The starting design was a nanobody directed against a PadR family transcriptional regulator from an Aquificota bacterium, and it sat on the target mainly through its CDR3 loop. The structures and outcomes described here all came from computation, so they are plausible predictions that no measurement has verified.

Target sequence: MEVTVGPHGWGYGGGWGKRGEWMALWVLVMVAEGPVHGYEILTRLREAGIPLNPGTLYRTLRTLEAQGLVESRWVMCGGPARRLYRITPQGWAHLRELRDLLQEQKRALEEVMERINKLG

Starting nanobody sequence: QVQLQESGGGLVQPGGSLRLSCAASGSSFDILGMGWYRQTPGNQRELVATIFDDGEIKYADSLKGRFTISRENAENTVYLQMNSLKPEDTAIYYCKYEAFSRDGDEYLYWGQGTQVTVSS

Folding the sequences together gives this model.
Amino acid sequence: MEVTVGPHGWGYGGGWGKRGEWMALWVLVMVAEGPVHGYEILTRLREAGIPLNPGTLYRTLRTLEAQGLVESRWVMCGGPARRLYRITPQGWAHLRELRDLLQEQKRALEEVMERINKLG
Amino acid sequence: QVQLQESGGGLVQPGGSLRLSCAASGSSFDILGMGWYRQTPGNQRELVATIFDDGEIKYADSLKGRFTISRENAENTVYLQMNSLKPEDTAIYYCKYEAFSRDGDEYLYWGQGTQVTVSS
């Protein structure tokens, strides 16, 4: 049985069906909404119904920073310093590319759904 | 939270050696990086050496070859072996830990510092 998946054939080297790429998109979006600490990201993911364990979030953030899509700094807030993440200009550009791709996928899905609906 | 216990400082003659240690204890954390900084009066803290969780080591360029950083994983302890000490090495030495907690945040901890004095 072939385990290759259709989403892996899309332009981002596997499309949006890959669990890791989907999670990275959500994390990048959360950082783009404003400078945030890891705790706030986990909280927002849970509220959006997309829970992620803290270790996976950490690795995702380090990967995004290594790719230049986010950056971080240490911030003092009445205790040990906490790492604060923010999106970079490259991260914004990446989000715009992803948005365009997602809009194309959304249109394709809407067309298929419309044709299915006409059959019933 | 995390408590750091530094030891090994003191008075030593030029050409002598000292071994600093810093042990971390406290709540459940994953240690991401450990290091040593030093500070003289009127100056900013400066990097001495850092060892990361992947084993990568960075030294201040001016100290390479005389100082060696190492870690003991079982005890969450970082060491700094200082050889061929010179009067200009006189400073307060601080250990620094970067840690990841289960709540998704990354924290930076500083030790209280240990005095190293090199004089004849």
């Amino acid at each position: 049985m072939e385990v290759t998946v259709g989403p892996h054939g899309w332009g981002y080297g596997g499309g949006w069906g890959k669990r890791g790429e989907w999670m990275a998109l959500w994390v990048l979006v959360m950082v783009a909404e404003g400078p945030v600490h890891g705790y706030e990201i986990l909280t927002r993911l849970r509220e959006a119904g997309i829970p992620l364990n803290p270790g996976t979030l950490y690795r995702t953030l380090r990967t995004l920073e290594a790719q230049g899509l986010v950056e971080s700094r240490w911030v003092m807030c009445g205790g040990p310093a906490r790492r604060l993440y923010r999106i970079t200009p490259q991260g914004w550009a990446h989000l715009r590319e992803l948005r365009d791709l997602l809009q194309e996928q959304k249109r394709a899905l809407e067309e298929v759904m419309e044709r299915i609906n006409k059959l019933g | 939270q995390v408590q750091l216990q530094e030891s090994g400082g003191g008075l030593v003659q030029p050409g002598g050696s000292l071994r600093l240690s810093c042990a971390a204890s406290g709540s459940s954390f994953d240690i991401l990086g450990m290091g040593w900084y030093r500070q003289t009066p009127g100056n900013q803290r400066e990097l001495v050496a850092t060892i990361f969780d992947d084993g990568e080591i960075k030294y201040a360029d001016s100290l390479k070859g005389r100082f060696t950083i190492s870690r003991e994983n079982a005890e969450n302890t970082v060491y700094l072996q200082m050889n061929s000490l010179k009067p200009e090495d006189t400073a307060i030495y601080y250990c620094k830990y970067e840690a990841f907690s289960r709540d998704g945040d990354e924290y930076l901890y500083w030790g209280q510092g240990t005095q190293v004095t090199v004089s004849s």

Residues are numbered sequentially along each chain, without an antibody numbering scheme. On the target's helices, binder F100 rested against P54, G55 and Y58, while L32 of CDR1 also leaned on Y58. Binder D103 and D105 lay against target Y39, and D105 added hydrogen bonds to the backbone of G38 and Y39 and a salt bridge to R82.

The rest of CDR3 followed the target's strands. Binder E106 and L108 formed backbone hydrogen bonds with target R83 and A81, respectively. E98 and E106 both paired with the charge of R83 and, like L108, lay against W74. E106 also reached target Y58 and Y85. Binder Y107 covered target P80 and R82, and Y109 met P80. Each design below was compared with the parent sequence, meaning the best one found up to that point.

The first design combined R102→Q, E106→D, Y107→F and Y109→T in CDR3, and its predicted affinity was far lower. No reliable pose emerged, so the explanation must be inferred from the old contacts. Aspartate shortened the side chain that had reached target R83 and Y85, phenylalanine removed a hydroxyl near R82, and threonine offered less surface to P80. Binder R102 had only grazed target P54.

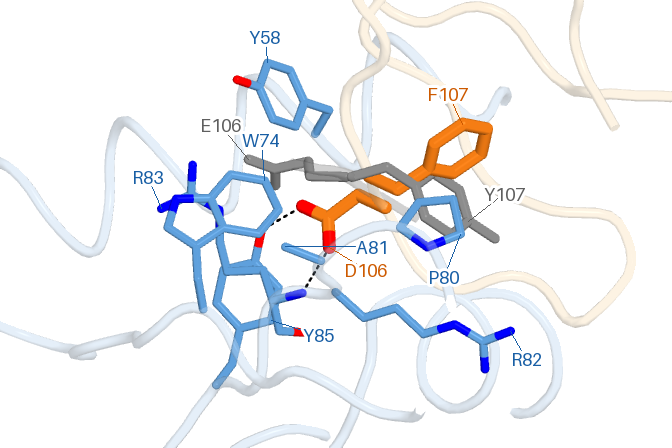
E106→D and Y107→F beside target Y58, W74, R82 and R83, with old side chains in gray, new ones in orange and target residues in blue. Only one of the repeated predictions is pictured each time, with dashes for its possible hydrogen bonds; the description keeps to bonds found in a majority of the models.

The set F100→G, D103→Y, G104→D and Y107→F was strongly disfavored by the calculation. The binder could not be placed with confidence. Glycine at 100 removed the ring that had covered target P54, G55 and Y58, while aspartate at 104 put a charge close to the nonpolar L42 and P54. Either could have been costly, but the four substitutions cannot be separated.

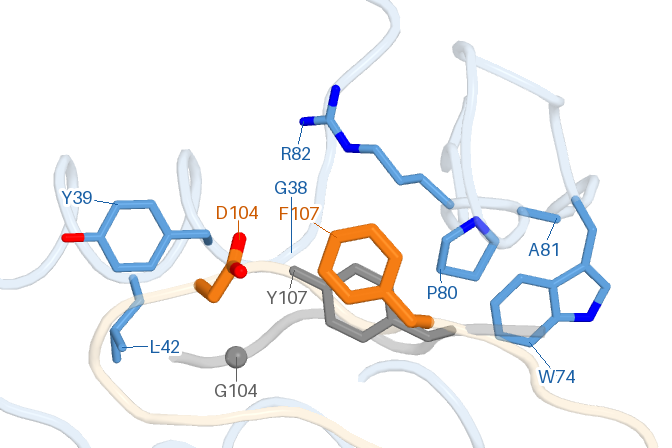
Y107→F and G104→D, shown with target Y39, L42, P80 and R82.

With D105→T and Y107→L, the nanobody was expected to be a much weaker binder, and its position was uncertain. The two original residues had both engaged target R82, one by charge and one with an aromatic ring. Giving up both at once may have left that arginine poorly held.

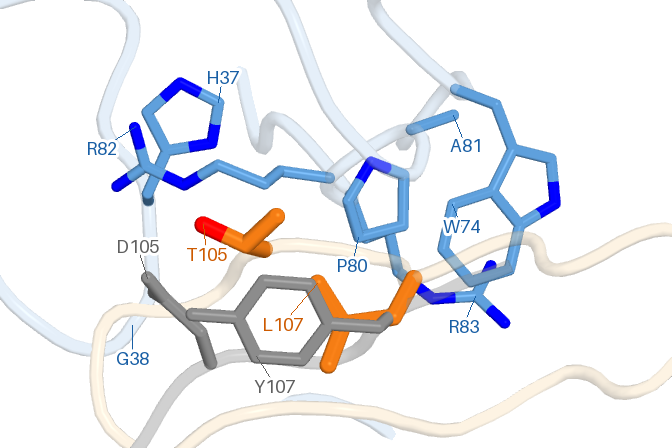
D105→T and Y107→L laid onto the parent's pose, near target G38, P80 and R82.

R102→L, G104→L, L108→M and Y109→T made the modelled interface deteriorate sharply. The pose shifted, with the new L104 meeting target P80 and R82, away from the helices that the glycine had bordered. M108 kept the backbone bond to target A81, but L102 and T109 found no lasting partner. Binder F52 and D54 gained contacts with target R62, while the D105 salt bridge to R82 and some helix packing disappeared. A bulky residue at 104 may have displaced the loop.

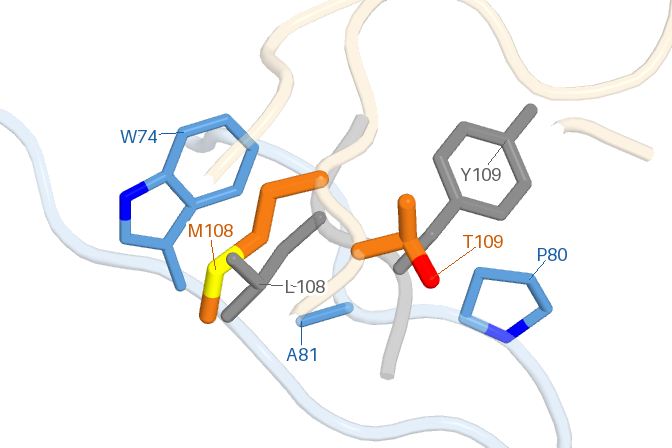
L108→M and Y109→T next to target W74, P80 and A81.

The next design carried S101→T, D103→H, D105→Y and Y107→E, and predicted affinity was lower. Here the acid and the ring around target R82 traded places: E107 formed the salt bridge, while Y105 lay against target H37, Y39 and R82. The hydrogen bonds from position 105 to the target backbone were lost, H103 only brushed target Y39, T101 made no stable contact, and binder F100 left target G55. Preserving a charge pair evidently did not make up for the other changes.

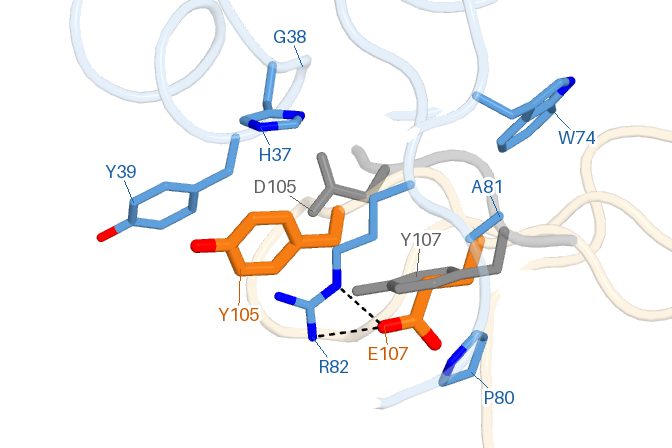
D105→Y and Y107→E among target H37, Y39, P80 and R82.

L32→F, R102→M, D105→W and L108→M together gave a far lower predicted affinity, without a dependable pose. Tryptophan replaced a small acid with a large neutral ring beside target Y39 and R82, and phenylalanine enlarged the CDR1 residue that rested on target Y58. Crowding at either site was a possible cause.

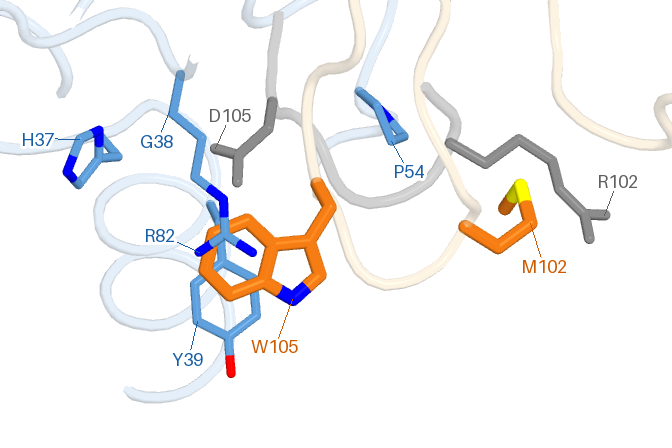
D105→W and R102→M, with target H37, Y39, P54 and R82.

The calculation also heavily disfavored D103→N, E106→N, Y107→R and L108→I. It settled on no clear binding mode. These substitutions removed two negative charges, including one paired with target R83, and placed a positive one beside target R82. Such a shift would be expected to suit an arginine-rich surface poorly.

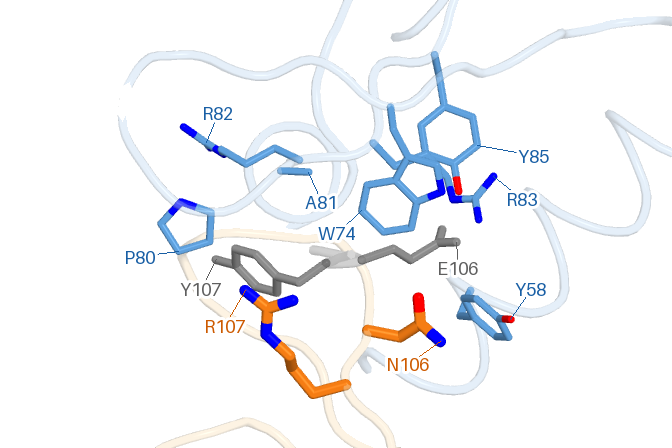
E106→N and Y107→R near target W74, R82, R83 and Y85.

The pair D105→I and E106→D left predicted affinity essentially unchanged. I105 lay against target Y39 and R82 without a salt bridge. The shorter D106 kept contact with target Y58 and bonded to the backbone of R83, but lost its salt bridge and its reach to W74 and Y85. Meanwhile CDR2 engaged, with binder F52 on target R62, D54 on R59, and D53 forming a salt bridge to R59. These gains may have offset the losses, and an acid at 105 was apparently not indispensable. The starting design remained the parent sequence.

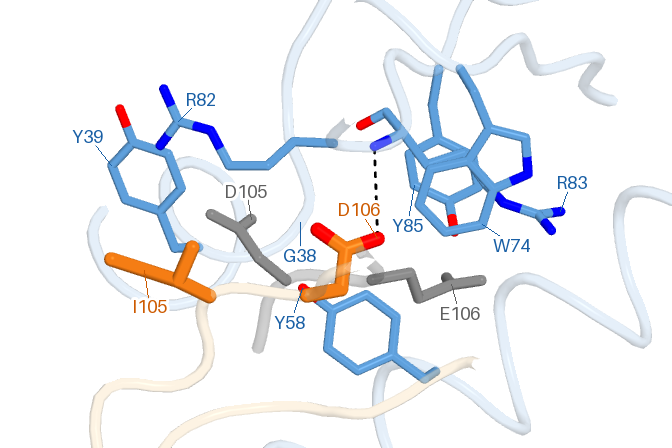
E106→D and D105→I, shown with target Y39, Y58, R82 and R83.

A design with F100→Y, D103→E, D105→Y and Y107→G was expected to bind far more weakly. No trustworthy pose was available to show why. As in the third design, both side chains that engaged target R82 were replaced, and glycine at 107 left nothing to cover P80. The more conservative substitutions at 100 and 103 could not be judged separately.

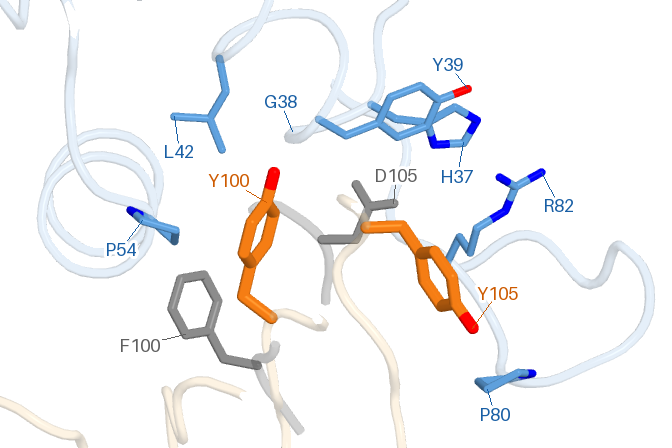
D105→Y and F100→Y with target Y39, L42, P54 and R82.

With F52→Y, F100→Y, D105→E and L108→G, the modelled interface improved. In CDR2, Y52 now lay against target R62, and binder D53 and D54 both formed salt bridges to that arginine. An aromatic ring with neighboring acids complements both the flat shape and the charge of a guanidinium group. Y100 preserved the phenylalanine's contacts, and E105 kept target Y39 and the R82 salt bridge, though not the bonds to the target backbone.

G108 retained its backbone bond to target A81, which needs no side chain, and binder K96 took up packing on W74 as the leucine's was lost. Binder D103 loosened from target Y39, and E106 lost its backbone pairing with R83. The added grip on R62 was a plausible source of the gain, although no substitution was isolated. All four were carried into the new parent sequence.

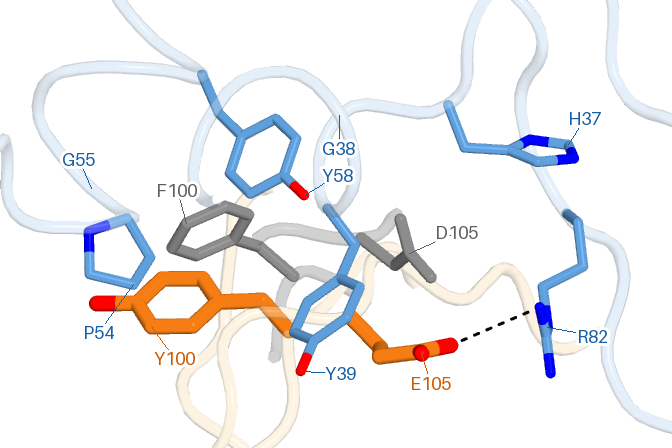
D105→E and F100→Y against target Y39, P54, Y58 and R82.

Adding I31→F in CDR1 and D103→G in CDR3 raised predicted affinity again. The contacts did not explain this: position 31 had no persistent partner before or after, and position 103 still only skimmed target Y39 and L42. An effect on loop shape was possible. Both substitutions joined the parent sequence.

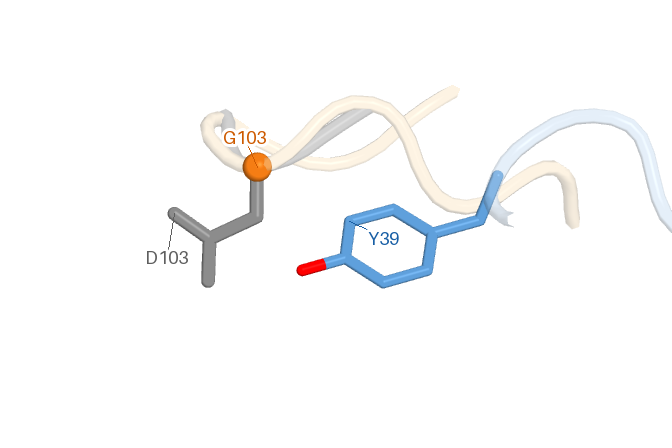
D103→G beside target Y39.

D54→G, E56→R, G104→S and G108→Q caused a marked deterioration of the modelled interface. Binder G54 gave up the aspartate's contacts with target R59 and R62, and the neighboring D53 lost its bridge to R62. New contacts did form: R56 reached target A66 and the backbone of R62, S104 met P54, Q108 bonded to W74 as binder K96 left it, and E98 and E106 paired with R62. The result suggested that these could not replace the acidic patch of CDR2.

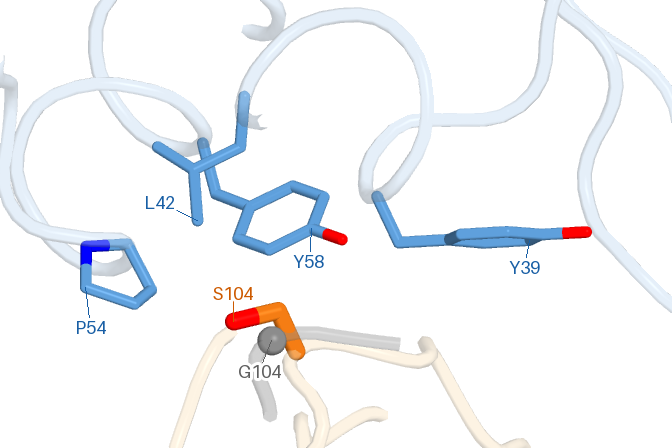
G104→S among target Y39, L42, P54 and Y58.

The combination S28→G, R102→S, Y107→L and G108→A was disfavored by the calculation. Positions 28 and 102 stayed out of steady contact. A108 kept the bond to target A81 and added packing on W74. L107, however, covered only target P80, where tyrosine had also covered R82, and binder E106 exchanged its backbone bond to R82 for one to Y58. The weakened hold on R82 was the likeliest explanation.

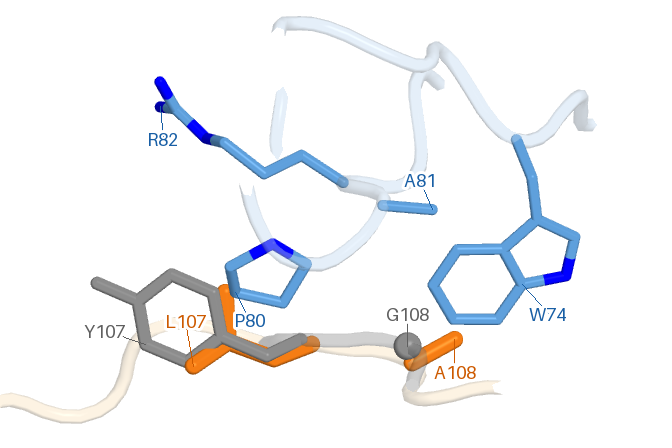
Y107→L and G108→A near target W74, P80, A81 and R82.

L32→Y with Y52→R was expected to give a weaker binder. Y32 made more contacts than leucine had, adding target R62 and R83 to Y58. But R52 brought a positive charge against target R62, and the salt bridges from binder D53 and D54 to the helix arginines were lost, although E106 gained one to R62. Repulsion probably disrupted the CDR2 patch, masking any benefit from Y32.

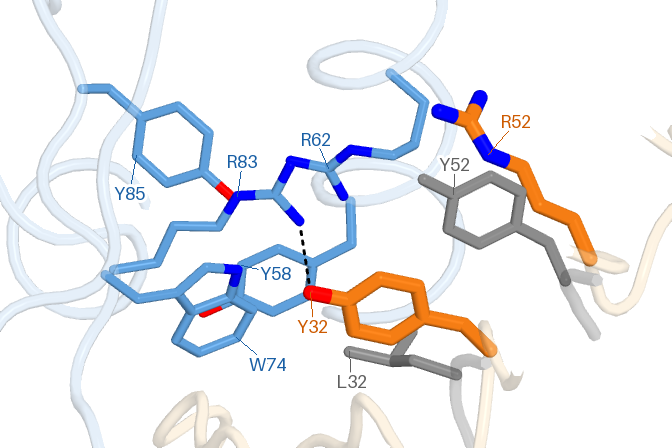
L32→Y and Y52→R, shown with target Y58, R62 and R83.

For D54→N, G104→R, Y107→L and G108→V, predicted affinity was much lower, and no convincing pose was found. Asparagine removed the charge that had paired with target R62, and leucine again replaced the ring over R82. Arginine put a long, positive side chain at 104, where glycine had been close enough to bond to target Y58 through its backbone. Any of these could have contributed.

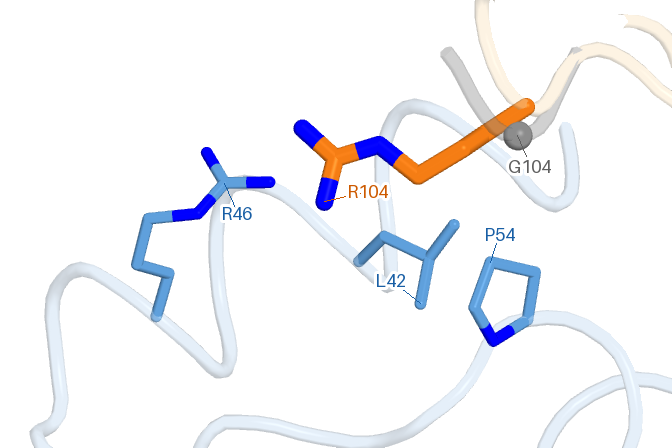
G104→R near target L42, R46 and P54.

The substitutions Y52→F, E105→Y, Y107→G and G108→L were strongly disfavored in the model, leaving the pose unresolved. Those at 52 and 108 restored starting residues. The other two repeated a pairing from the ninth design, which had fared similarly, suggesting that a tyrosine at 105 could not stand in for the one covering target P80 and R82.

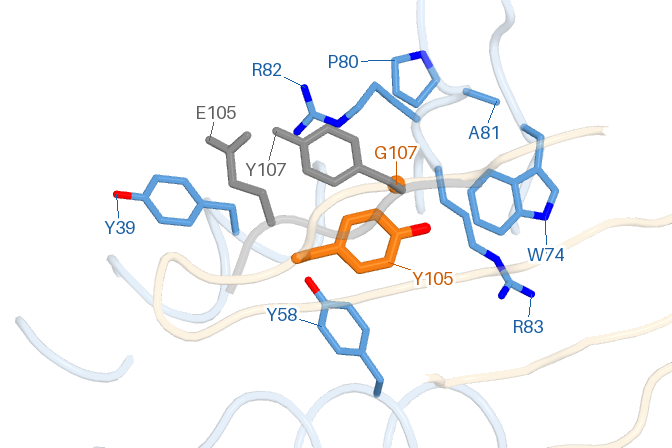
E105→Y and Y107→G laid onto the parent's pose, with target Y39, P80 and R82.

With S28→N, D30→R, R102→P and G103→D, the modelled interface neither improved nor deteriorated appreciably. Positions 28, 30 and 102 made no sustained contact in either form, and D103 only brushed target L42 and R46. These peripheral sites appeared tolerant, and the parent sequence was retained.

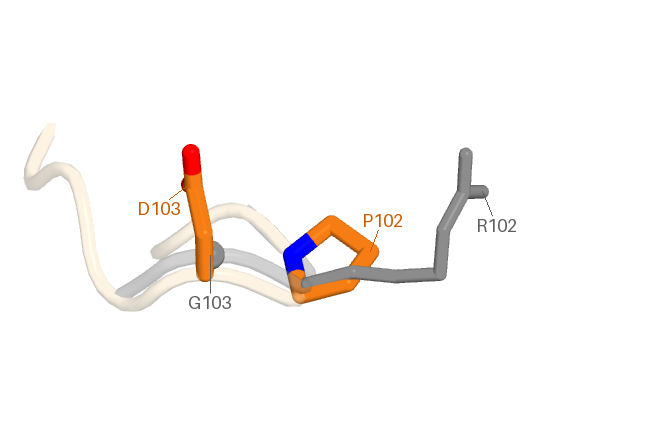
G103→D and R102→P, with no target residue close enough to be drawn.

The best design overall was therefore the eleventh, carrying I31→F, F52→Y, F100→Y, D103→G, D105→E and L108→G. It had a confidently modelled interface and was expected to be a much stronger binder than the starting design.

Final nanobody sequence: QVQLQESGGGLVQPGGSLRLSCAASGSSFDFLGMGWYRQTPGNQRELVATIYDDGEIKYADSLKGRFTISRENAENTVYLQMNSLKPEDTAIYYCKYEAYSRGGEEYGYWGQGTQVTVSS

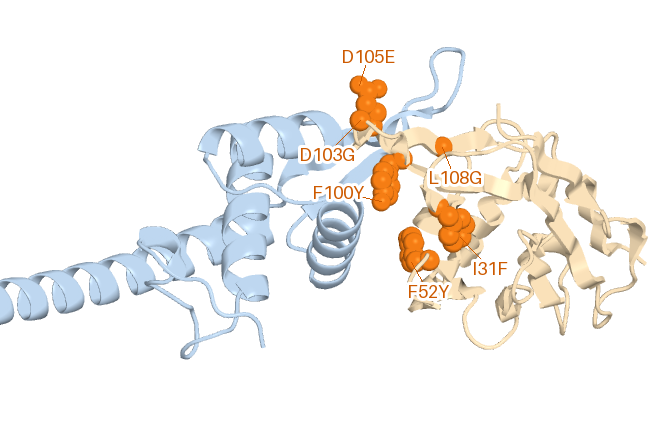
The final complex, with the target in pale blue, the binder in pale orange and side chains that differ from the start as orange spheres.

The predictions favored a binder that met this target's arginines with acids and aromatic rings. In CDR2, that meant Y52 against target R62, with D53 and D54 pairing with R59 and R62. In CDR3, it meant E98 and E106 at target R83 and Y107 across P80 and R82. A ring at binder position 100 covered target P54, G55 and Y58, supported by L32 on Y58, while K96, Y109 and W110 lay on target W74, P80 and M76, respectively.

Glycine was favored at 104 and sufficed at 108, both of which bonded through the backbone. Position 105 needed to lie against target Y39, and accommodated aspartate, glutamate or isoleucine. The calculations argued against positive charge facing the arginines, loss of the acid at 54, any of the side chains tried at 104, large rings at 105 and replacement of Y107. Because substitutions were always tested in groups, these preferences remain inferences from recurring patterns.